User: The target is a thioesterase from Actinomycetes, possibly just one domain: MSYISLIRPRWSDMDVYGHVNHANMVTLLEEARIPLLFGDAVRAGLTELPKGIVVVKLAVHYRSPIVVSDQDIRVEISLKDLKHASFTLGYRVHSGPAEADKVAVTAETVLAPFDTASERPRRLTEDERAFLEKGFADA

The starting design is a 72-residue minibinder: SLSFFKMVEKKSSGKGGDIEEFDFELLIKFQKLVRKGKVTDEDIEILREILKDVLEDDEEVEKYFRKLGLDN

Structure prediction before any mutation:
């Protein structure tokens, strides 16, 4: 099951060949998860989760270039792993907005929460774990 | 967030460059706690749980703890 995010690359995301720059792809992945983590999570009352998340590990596989155009790109986000103090999101980035458009980039991020007041590591709460499971179970 | 860290590419595939990066912000936060003498046993346990999720084996985890000054 996947969370679907539609992202519009900007001129500033482009390299000299008209393709999404590799470093800027990382920024687009962050933007793709924002509606889930800042929209849905906050609406569910999980205000600390979006404030105190760090990316612990990032892996990106560039399978083909993505042309920057006036079209959105489709980013499918899935929960790959859910542990006590971290969770892993998987990404499938399409070359265009449709499900049938070619998957051009795949990626994974390991994310970990921290307590913003004490700036210490923390484990995910029961409510946060339930939110993450629900966000990808019925999509 | 990830967009503020420099990327360190550790391997490449035949499909183009791959990027793999550990978040140095997390390490910096722990180093500050160590320097101030504020690291608790629970902090160490949680960090160990996180590192086991992202590192290949226990030897690599212990290397990180040695670099942080937490081994011993």
């Amino acid at each position: 099951m996947s969370y679907i995010s539609l992202i519009r690359p900007r001129w500033s995301d482009m390299d000299v060949y008209g393709h999404v720059n590799h470093a800027n792809m990382v920024t687009l992945l962050e933007e793709a998860r924002i509606p889930l983590l800042f929209g849905d999570a906050v609406r569910a009352g999980l205000t600390e989760l979006p404030k105190g998340i760090v990316v612990v590990k990032l892996a990106v596989h560039y399978r083909s270039p993505i042309v920057v155009s006036d079209q959105d790109i489709r980013v499918e986000i899935s929960l790959k792993d859910l542990k006590h103090a971290s969770f892993t999101l998987g990404y499938r980035v399409h070359s265009g907005p449709a499900e049938a458009d070619k998957v051009a980039v795949t990626a994974e991020t390991v994310l970990a929460p921290f307590d913003t007041a004490s700036e210490r590591p923390r484990r995910l709460t029961e409510d946060e774990r339930a939110f993450l499971e629900k966000g990808f179970a019925d999509a | 967030s990830l967009s503020f860290f420099k990327m360190v590419e550790k391997k490449s595939s035949g499909k183009g460059g791959d990027i793999e990066e550990f978040d140095f912000e997390l390490l910096i936060k722990f180093q500050k706690l160590v320097r101030k003498g504020k690291v608790t046993d629970e902090d160490i346990e949680i960090l160990r749980e996180i590192l086991k999720d992202v590192l290949e084996d226990d030897e690599e985890v212990e290397k990180y703890f040695r670099k942080l000054g937490l081994d011993n």

Where do they meet?

Reply: A binder strand pairs with the target strand running from Val54 to Tyr62. The binder's helices cover target Val56, Ala85 and Ala112 and reach an arginine-rich stretch from Arg120 to Arg123. All structures and binding outcomes here come from prediction, and none from measurement.

User: Trial 1 is S1M/D18E/I50Q. Binder Ser1 hydrogen-bonds to target Glu30, Asp18 to His61, and Ile50 rests against Val56, Ala85 and Ala112. What happens?

Reply: The changes are predicted to be neutral, so the start remains the working design. Met1 and Glu18 lose those bonds. Gln50 leaves target Val56 but bonds to the backbone of Ala85, Pro113 and Arg122, perhaps compensating.

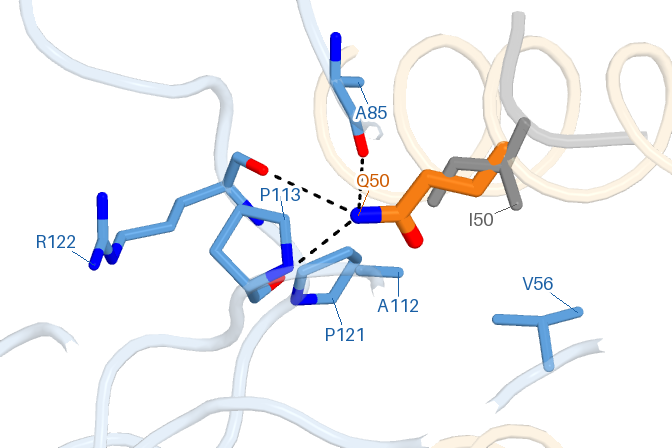
I50Q near target Val56, Ala85, Ala112 and Arg122, with the old side chain gray, the new one orange and target residues blue. Each close-up shows one of several predicted models, with close polar atoms joined by dashes; only those that persist from model to model count as bonds in the text.

User: Trial 2 is M7E/K15D/D23P. Binder Met7 and Lys15 have no lasting partners, while Asp23 hydrogen-bonds to the backbone of target Val55 and Val56.

Reply: The modelled interaction holds level, and nothing is kept. Pro23 still touches both valines but has no backbone NH to donate. A new backbone bond from Asp15 to target Arg63 may offset the lost bonds.

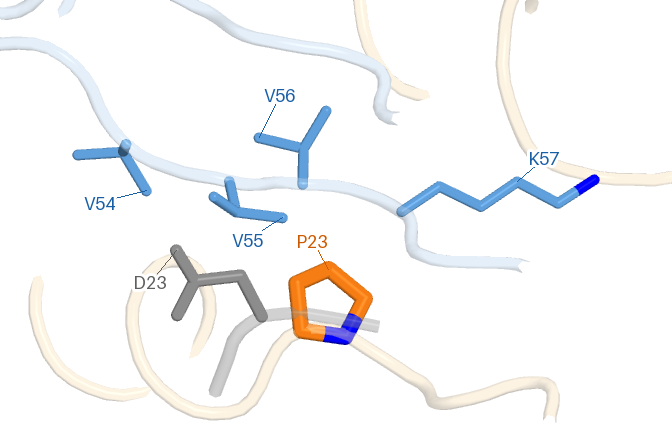
D23P beside target Val54 through Lys57.

User: Trial 3 tries D18S/F30W. Binder Asp18 bonds to target His61, and Phe30 lies against Pro121.

Reply: The prediction is a tie, so neither is adopted. Ser18 only grazes target His61, and the larger Trp30 ring finds just the same proline.

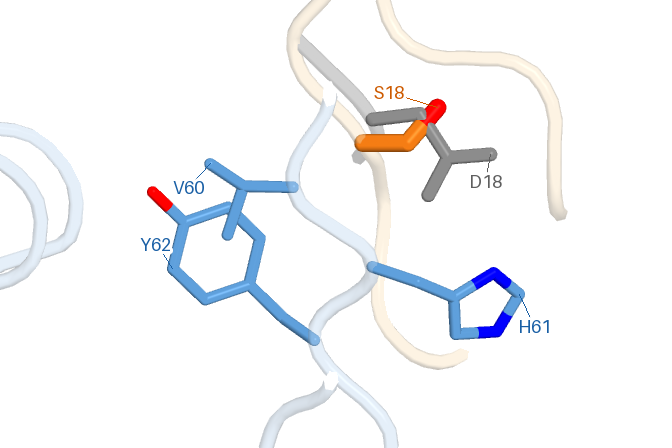
D18S near target Val60, His61 and Tyr62.

User: What about trial 4, D23Y/D53N? Binder Asp23 lies along target Val55 and Val56. Asp53 touches Lys83, bonds to Ser86 and sits near Asp81.

Reply: This comes out ahead in the prediction and becomes the working design. Tyr23 keeps the backbone bond to target Val56 and extends to Leu58. Asn53 retains Lys83 and Ser86 without putting a negative charge beside Asp81. Better nonpolar coverage, less repulsion or both could be responsible.

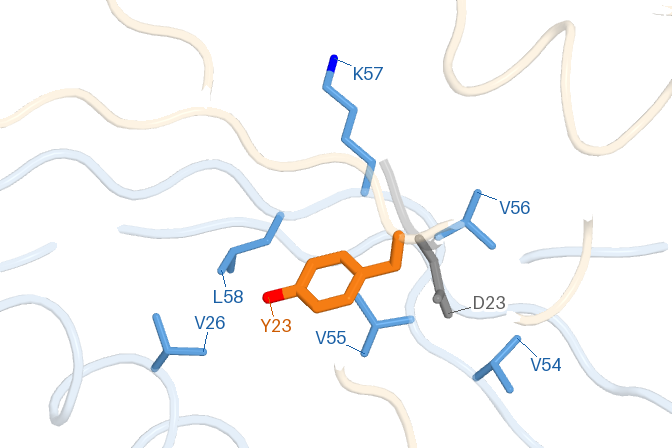
D23Y among target Val26, Val55, Val56 and Leu58.

User: Trial 5 is I50V alone, where the binder's second helix meets target Val56, Ala85 and Ala112.

Reply: It is predicted to stabilize the complex and is carried forward. Val50 has the same partners with one carbon fewer, suggesting a snug space that suits the smaller side chain.

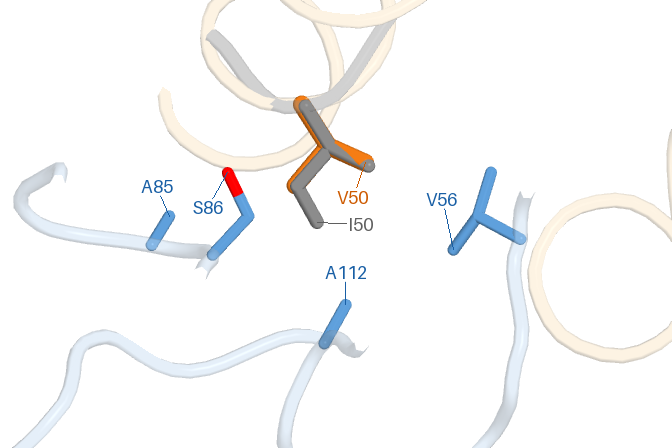
I50V facing target Val56, Ala85, Ser86 and Ala112.

User: Trial 6 brings G17M/V39A. Binder Gly17 pairs with the backbone of target Tyr62, and Val39 brushes Arg120.

Reply: The effect is predicted to be neutral, and both are dropped. Met17 keeps the pairing and adds side-chain contact with target Tyr62, while Ala39 loses touch with the target.

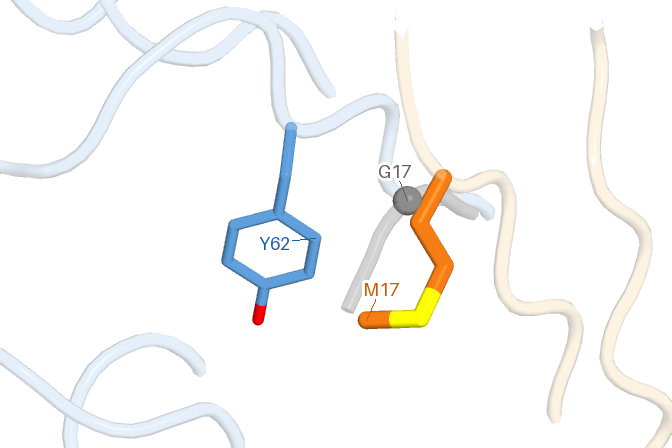
G17M next to target Tyr62.

User: And trial 7, G17I/V54A? Binder Gly17 pairs with target Tyr62, and binder Val54 nestles against Val56, Lys57 and Val110.

Reply: The modelled interaction gets weaker, so the working design stands. Ile17 preserves the pairing. Ala54 still meets both target valines, and its backbone bonds to Lys57. Thinner nonpolar contact might matter, but neither change is isolated.

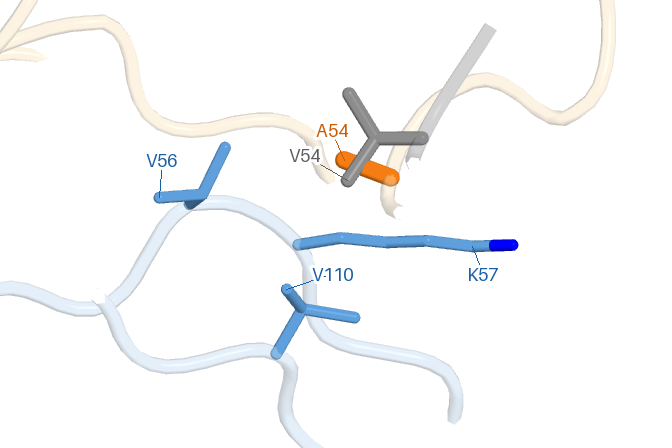
Binder V54A near target Val56, Lys57 and Val110.

User: Trial 8 is E25F/L26M/I46W. Binder Glu25 touches target Val54, Leu26 skims Val54, Ala112 and Phe114, and Ile46 lies across Pro121, Arg122 and Arg123.

Reply: It falls far behind in the prediction and is discarded. The binder cannot be placed reliably, so its new contacts are unknown. Tryptophan may overcrowd the spot Ile46 fills, though the other changes could contribute.

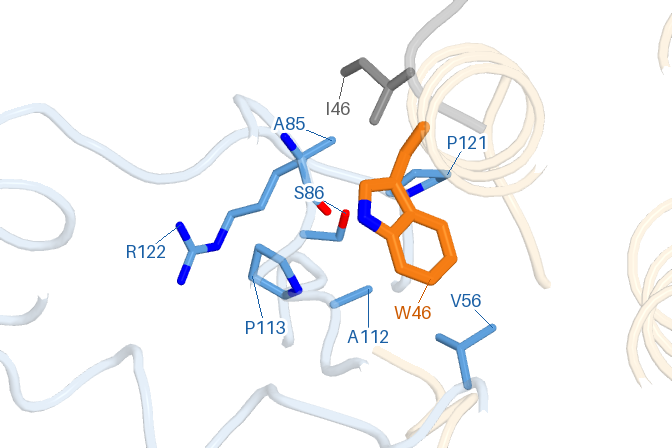
I46W laid onto the earlier design's pose, near target Ala85, Ala112, Pro121 and Arg122.

User: Trial 9 combines D18E/E25M. Binder Asp18 bonds to target His61, and Glu25 leans on target Val54.

Reply: The pair is predicted to be strongly deleterious and is not kept. Glu18 now meets target His22 and the Tyr62 backbone, Met25 has no lasting partner, and binder Glu20 loses its salt bridge to Lys57. The strand pairing may have slipped.

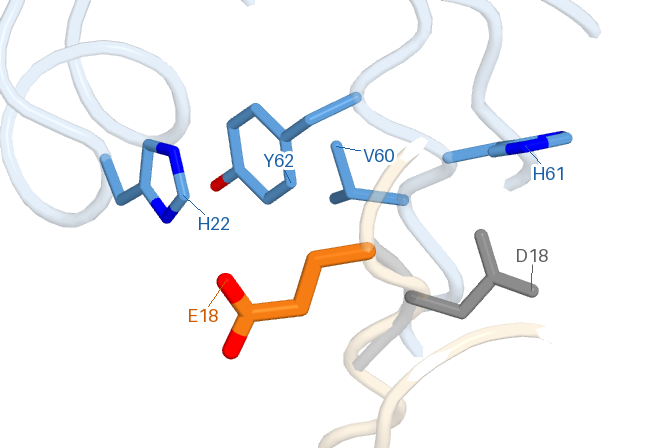
D18E among target His22, Val60, His61 and Tyr62.

User: Trial 10 is K15D/G17I/D58E. Of these binder residues, only Gly17 holds the target, through Tyr62's backbone.

Reply: The modelled interaction gets stronger, making this the working design. Ile17 keeps the pairing, Asp15 hovers by target Tyr62 and Arg63, and Glu58 stays clear. Binder Ile19 and Glu21 gain contacts with target His22, and Glu20 with Ala59. Isoleucine favors strands and an acid complements Arg63, so together they may seat the strand better.

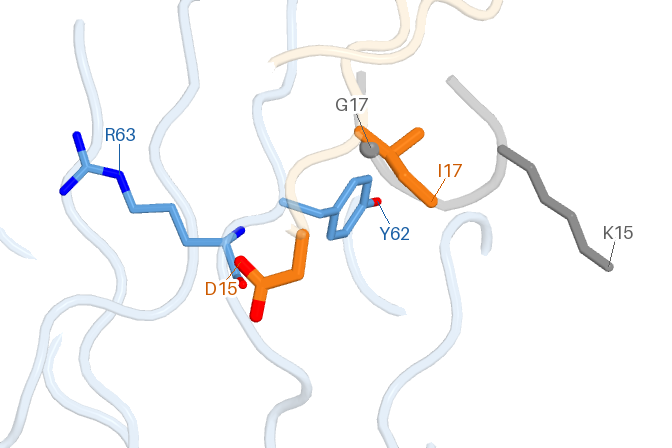
G17I and K15D beside target Tyr62 and Arg63.

User: Trial 11 takes D18E by itself, altering the binder's hydrogen-bond partner for target His61.

Reply: It is predicted to destabilize the complex greatly, so Asp18 stays. Glu18 touches target His61 without bonding, and binder Ile19 and Glu21 lose His22. In this design, the extra carbon seems to disturb the neighboring strand.

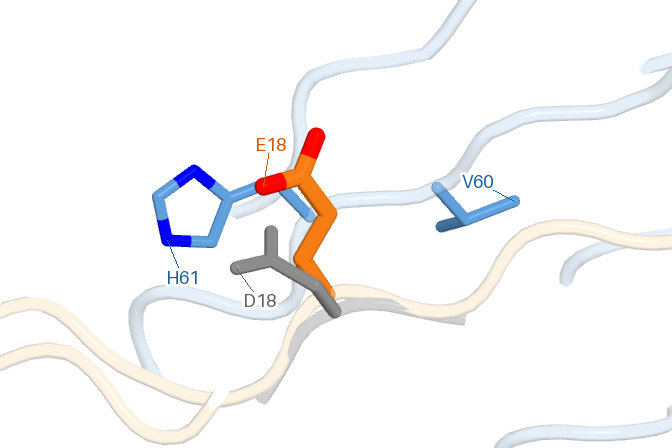
D18E near target Val60 and His61.

User: Trial 12 is K29M. Binder Lys29 lies against target Phe114 and forms a salt bridge with Glu119.

Reply: The modelled interaction gets much weaker, and lysine is retained. Met29 touches both target residues but cannot pair with the acid. Lysine probably suits this spot by offering a carbon chain to the ring and a charge to Glu119.

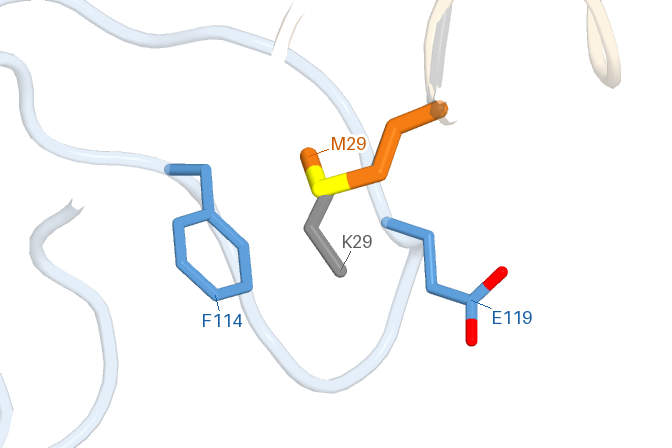
K29M beside target Phe114 and Glu119.

User: Trial 13 tries S1A/G16I/K38R. Binder Ser1 grazes target Glu30, Gly16 grazes His61 and Tyr62, and Lys38's backbone bonds to Arg120.

Reply: These come out far behind in the prediction and are set aside. No dependable pose emerges to explain why. Position 16, at the start of the binder strand, might need glycine's flexibility.

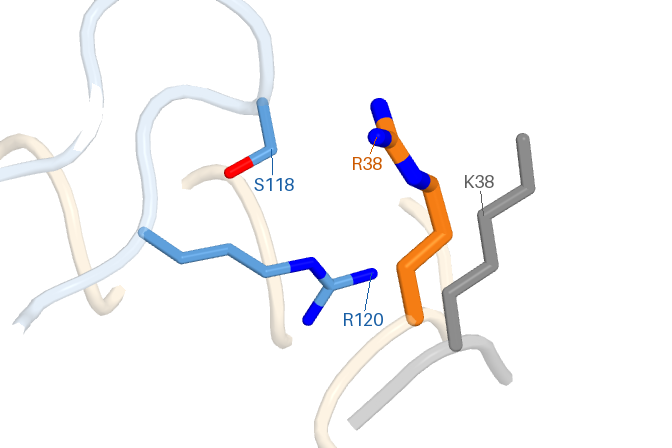
K38R near target Ser118 and Arg120.

User: Trial 14 is G16W/T40Y/V50I. Binder Gly16 skims target His61 and Tyr62, Thr40 skims Arg120, and Val50 faces Val56, Ala85 and Ala112.

Reply: The set is predicted to be highly deleterious and is dropped. Trp16 spreads over target His61, Tyr62 and Arg63, and Tyr40 reaches Arg120, but binder Ile19 and Glu21 lose His22. Bulk may displace the strand, and Ile50, with unchanged partners, also undoes trial 5.

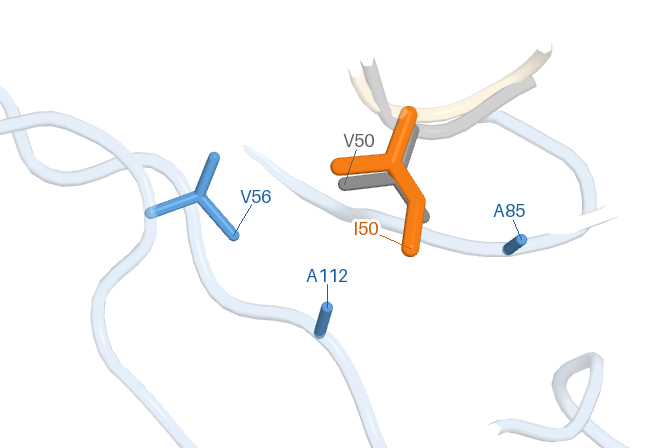
V50I facing target Val56, Ala85 and Ala112.

User: How about trial 15, L2Y/F22L/E42L? Binder Leu2 touches target Val26, Phe22 touches Lys57, and Glu42 forms a salt bridge with Arg123.

Reply: The prediction puts it behind, leaving the working design unchanged. Leu22 keeps target Lys57, but Tyr2 loses Val26 and Leu42 only brushes Arg123. Binder Glu45 picks up a bridge to that arginine, apparently without making up for the losses.

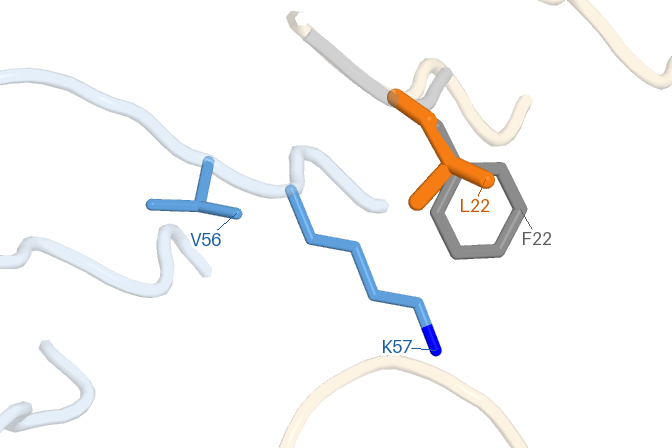
F22L near target Val56 and Lys57.

User: Trial 16 is V54A/K67I. Binder Val54 meets target Val56, Lys57 and Val110, while Lys67 has no regular partner.

Reply: The modelled interaction is about unchanged, and neither is adopted. Ala54 keeps target Val56 and bonds to Lys57 through its backbone, but loses Val110. Binder Phe22, Leu26 and Phe30 gain nonpolar contacts, which may compensate.

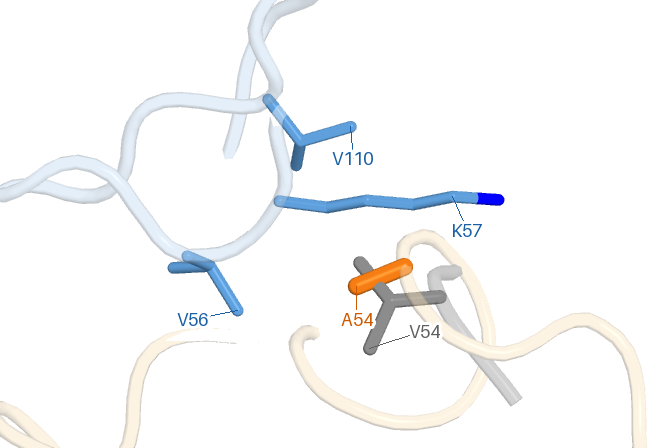
Binder V54A beside target Val56, Lys57 and Val110.

User: Trial 17 is E21D/Y23L. Binder Glu21 bonds to target His22 and the Leu58 backbone. Tyr23 covers Val55, Val56 and Leu58 and pairs with Val56's backbone.

Reply: This is predicted to destabilize the complex severely and is not kept. The binder shifts: Asp21 loses its partners, Leu23 touches only target Val56, and the bonds to His61 and Tyr62 disappear. The shorter side chains may fail to hold the strand in register.

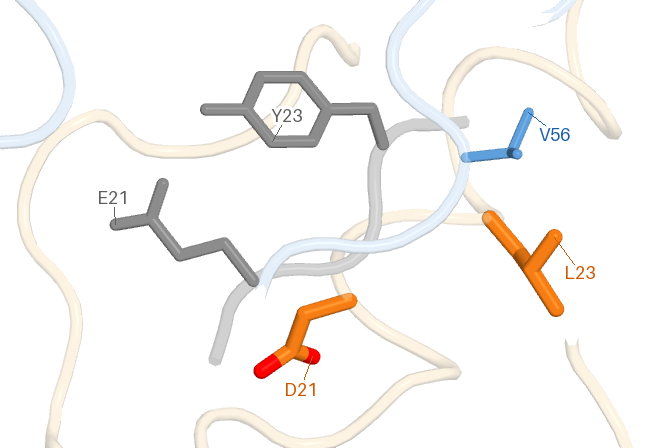
E21D/Y23L near target Val56, with the old binder laid onto the new pose.

User: Trial 18 is F30M. In the working design, binder Phe30 has no consistent target partner.

Reply: It comes out behind in the prediction, so Phe30 stays. Met30 reaches target Pro121, while binder Asp43 loses some contact with Arg120. That explains little, though an aromatic ring may help support the binder's own helices.

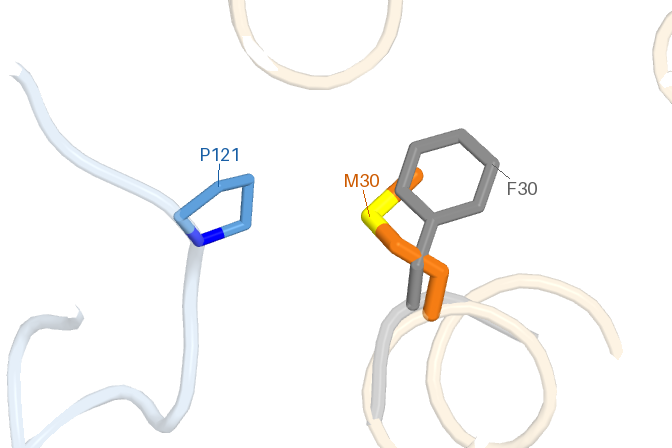
F30M near target Pro121.

User: Trial 19 is S13T/D18E/Y23R. Binder Ser13 has no lasting partner, Asp18 bonds to target His61, and Tyr23 covers Val55, Val56 and Leu58.

Reply: The combination is predicted to be beneficial and becomes the working design. Thr13 now hydrogen-bonds to target His61, which Glu18 merely grazes. That handover may explain why D18E is tolerated here, unlike in trial 11. Arg23 keeps tyrosine's partners, probably through its long carbon chain, along with the backbone bond. No change can be credited alone.

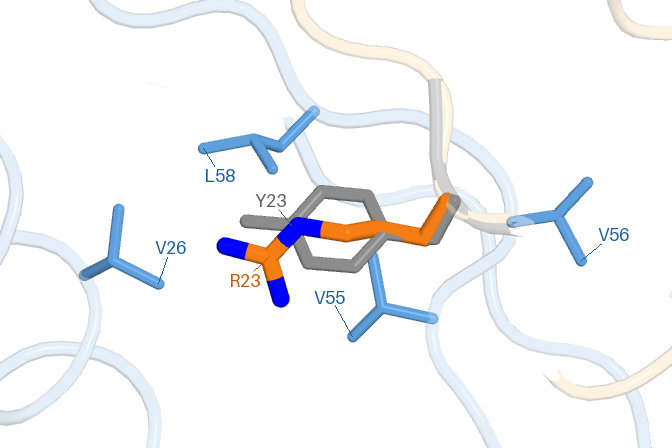
Y23R among target Val26, Val55, Val56 and Leu58.

User: Which design is best overall?

Reply: The one from trial 19, which comes out far ahead of the start in the prediction and has a confidently modelled interface. It carries S13T/K15D/G17I/D18E/D23R/I50V/D53N/D58E: SLSFFKMVEKKSTGDGIEIEEFRFELLIKFQKLVRKGKVTDEDIEILREVLKNVLEDEEEVEKYFRKLGLDN

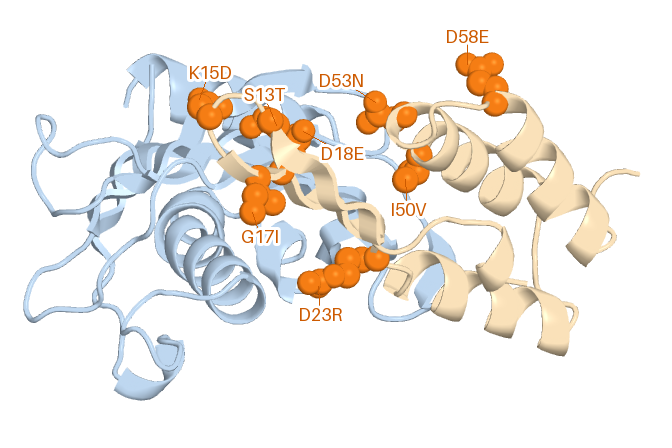
The whole final complex, with the target pale blue, the binder pale orange and side chains that differ from the start as orange spheres.

User: So what does this target want from a binder?

Reply: The predictions favor a strand whose positions 17, 19, 21 and 23 pair with the backbone of target Tyr62, Val60, Leu58 and Val56. Along it, they favor Glu21 bonding to target His22, Glu20 opposite Lys57, and a long side chain at 23 that reaches Leu58. Target His61 finds a hydrogen-bond partner in binder Asp18 or, in the best design, Thr13 and Asp15.

On the binder's helices, the favored design has modest nonpolar side chains: Val50 and Val54 against target Val56, and Ile46 against Pro121. Its charges complement the target's, with Lys29 facing Glu119, Asp43 facing Arg120, Glu42 and Glu49 facing Arg123, and neutral Asn53 near Asp81.

The predictions disfavor methionine at binder positions 29 and 30, and D18E on its own. Less certainly, since these changes come in groups, they argue against bulk at 16 or 46 and against shortening 21 and 23 together.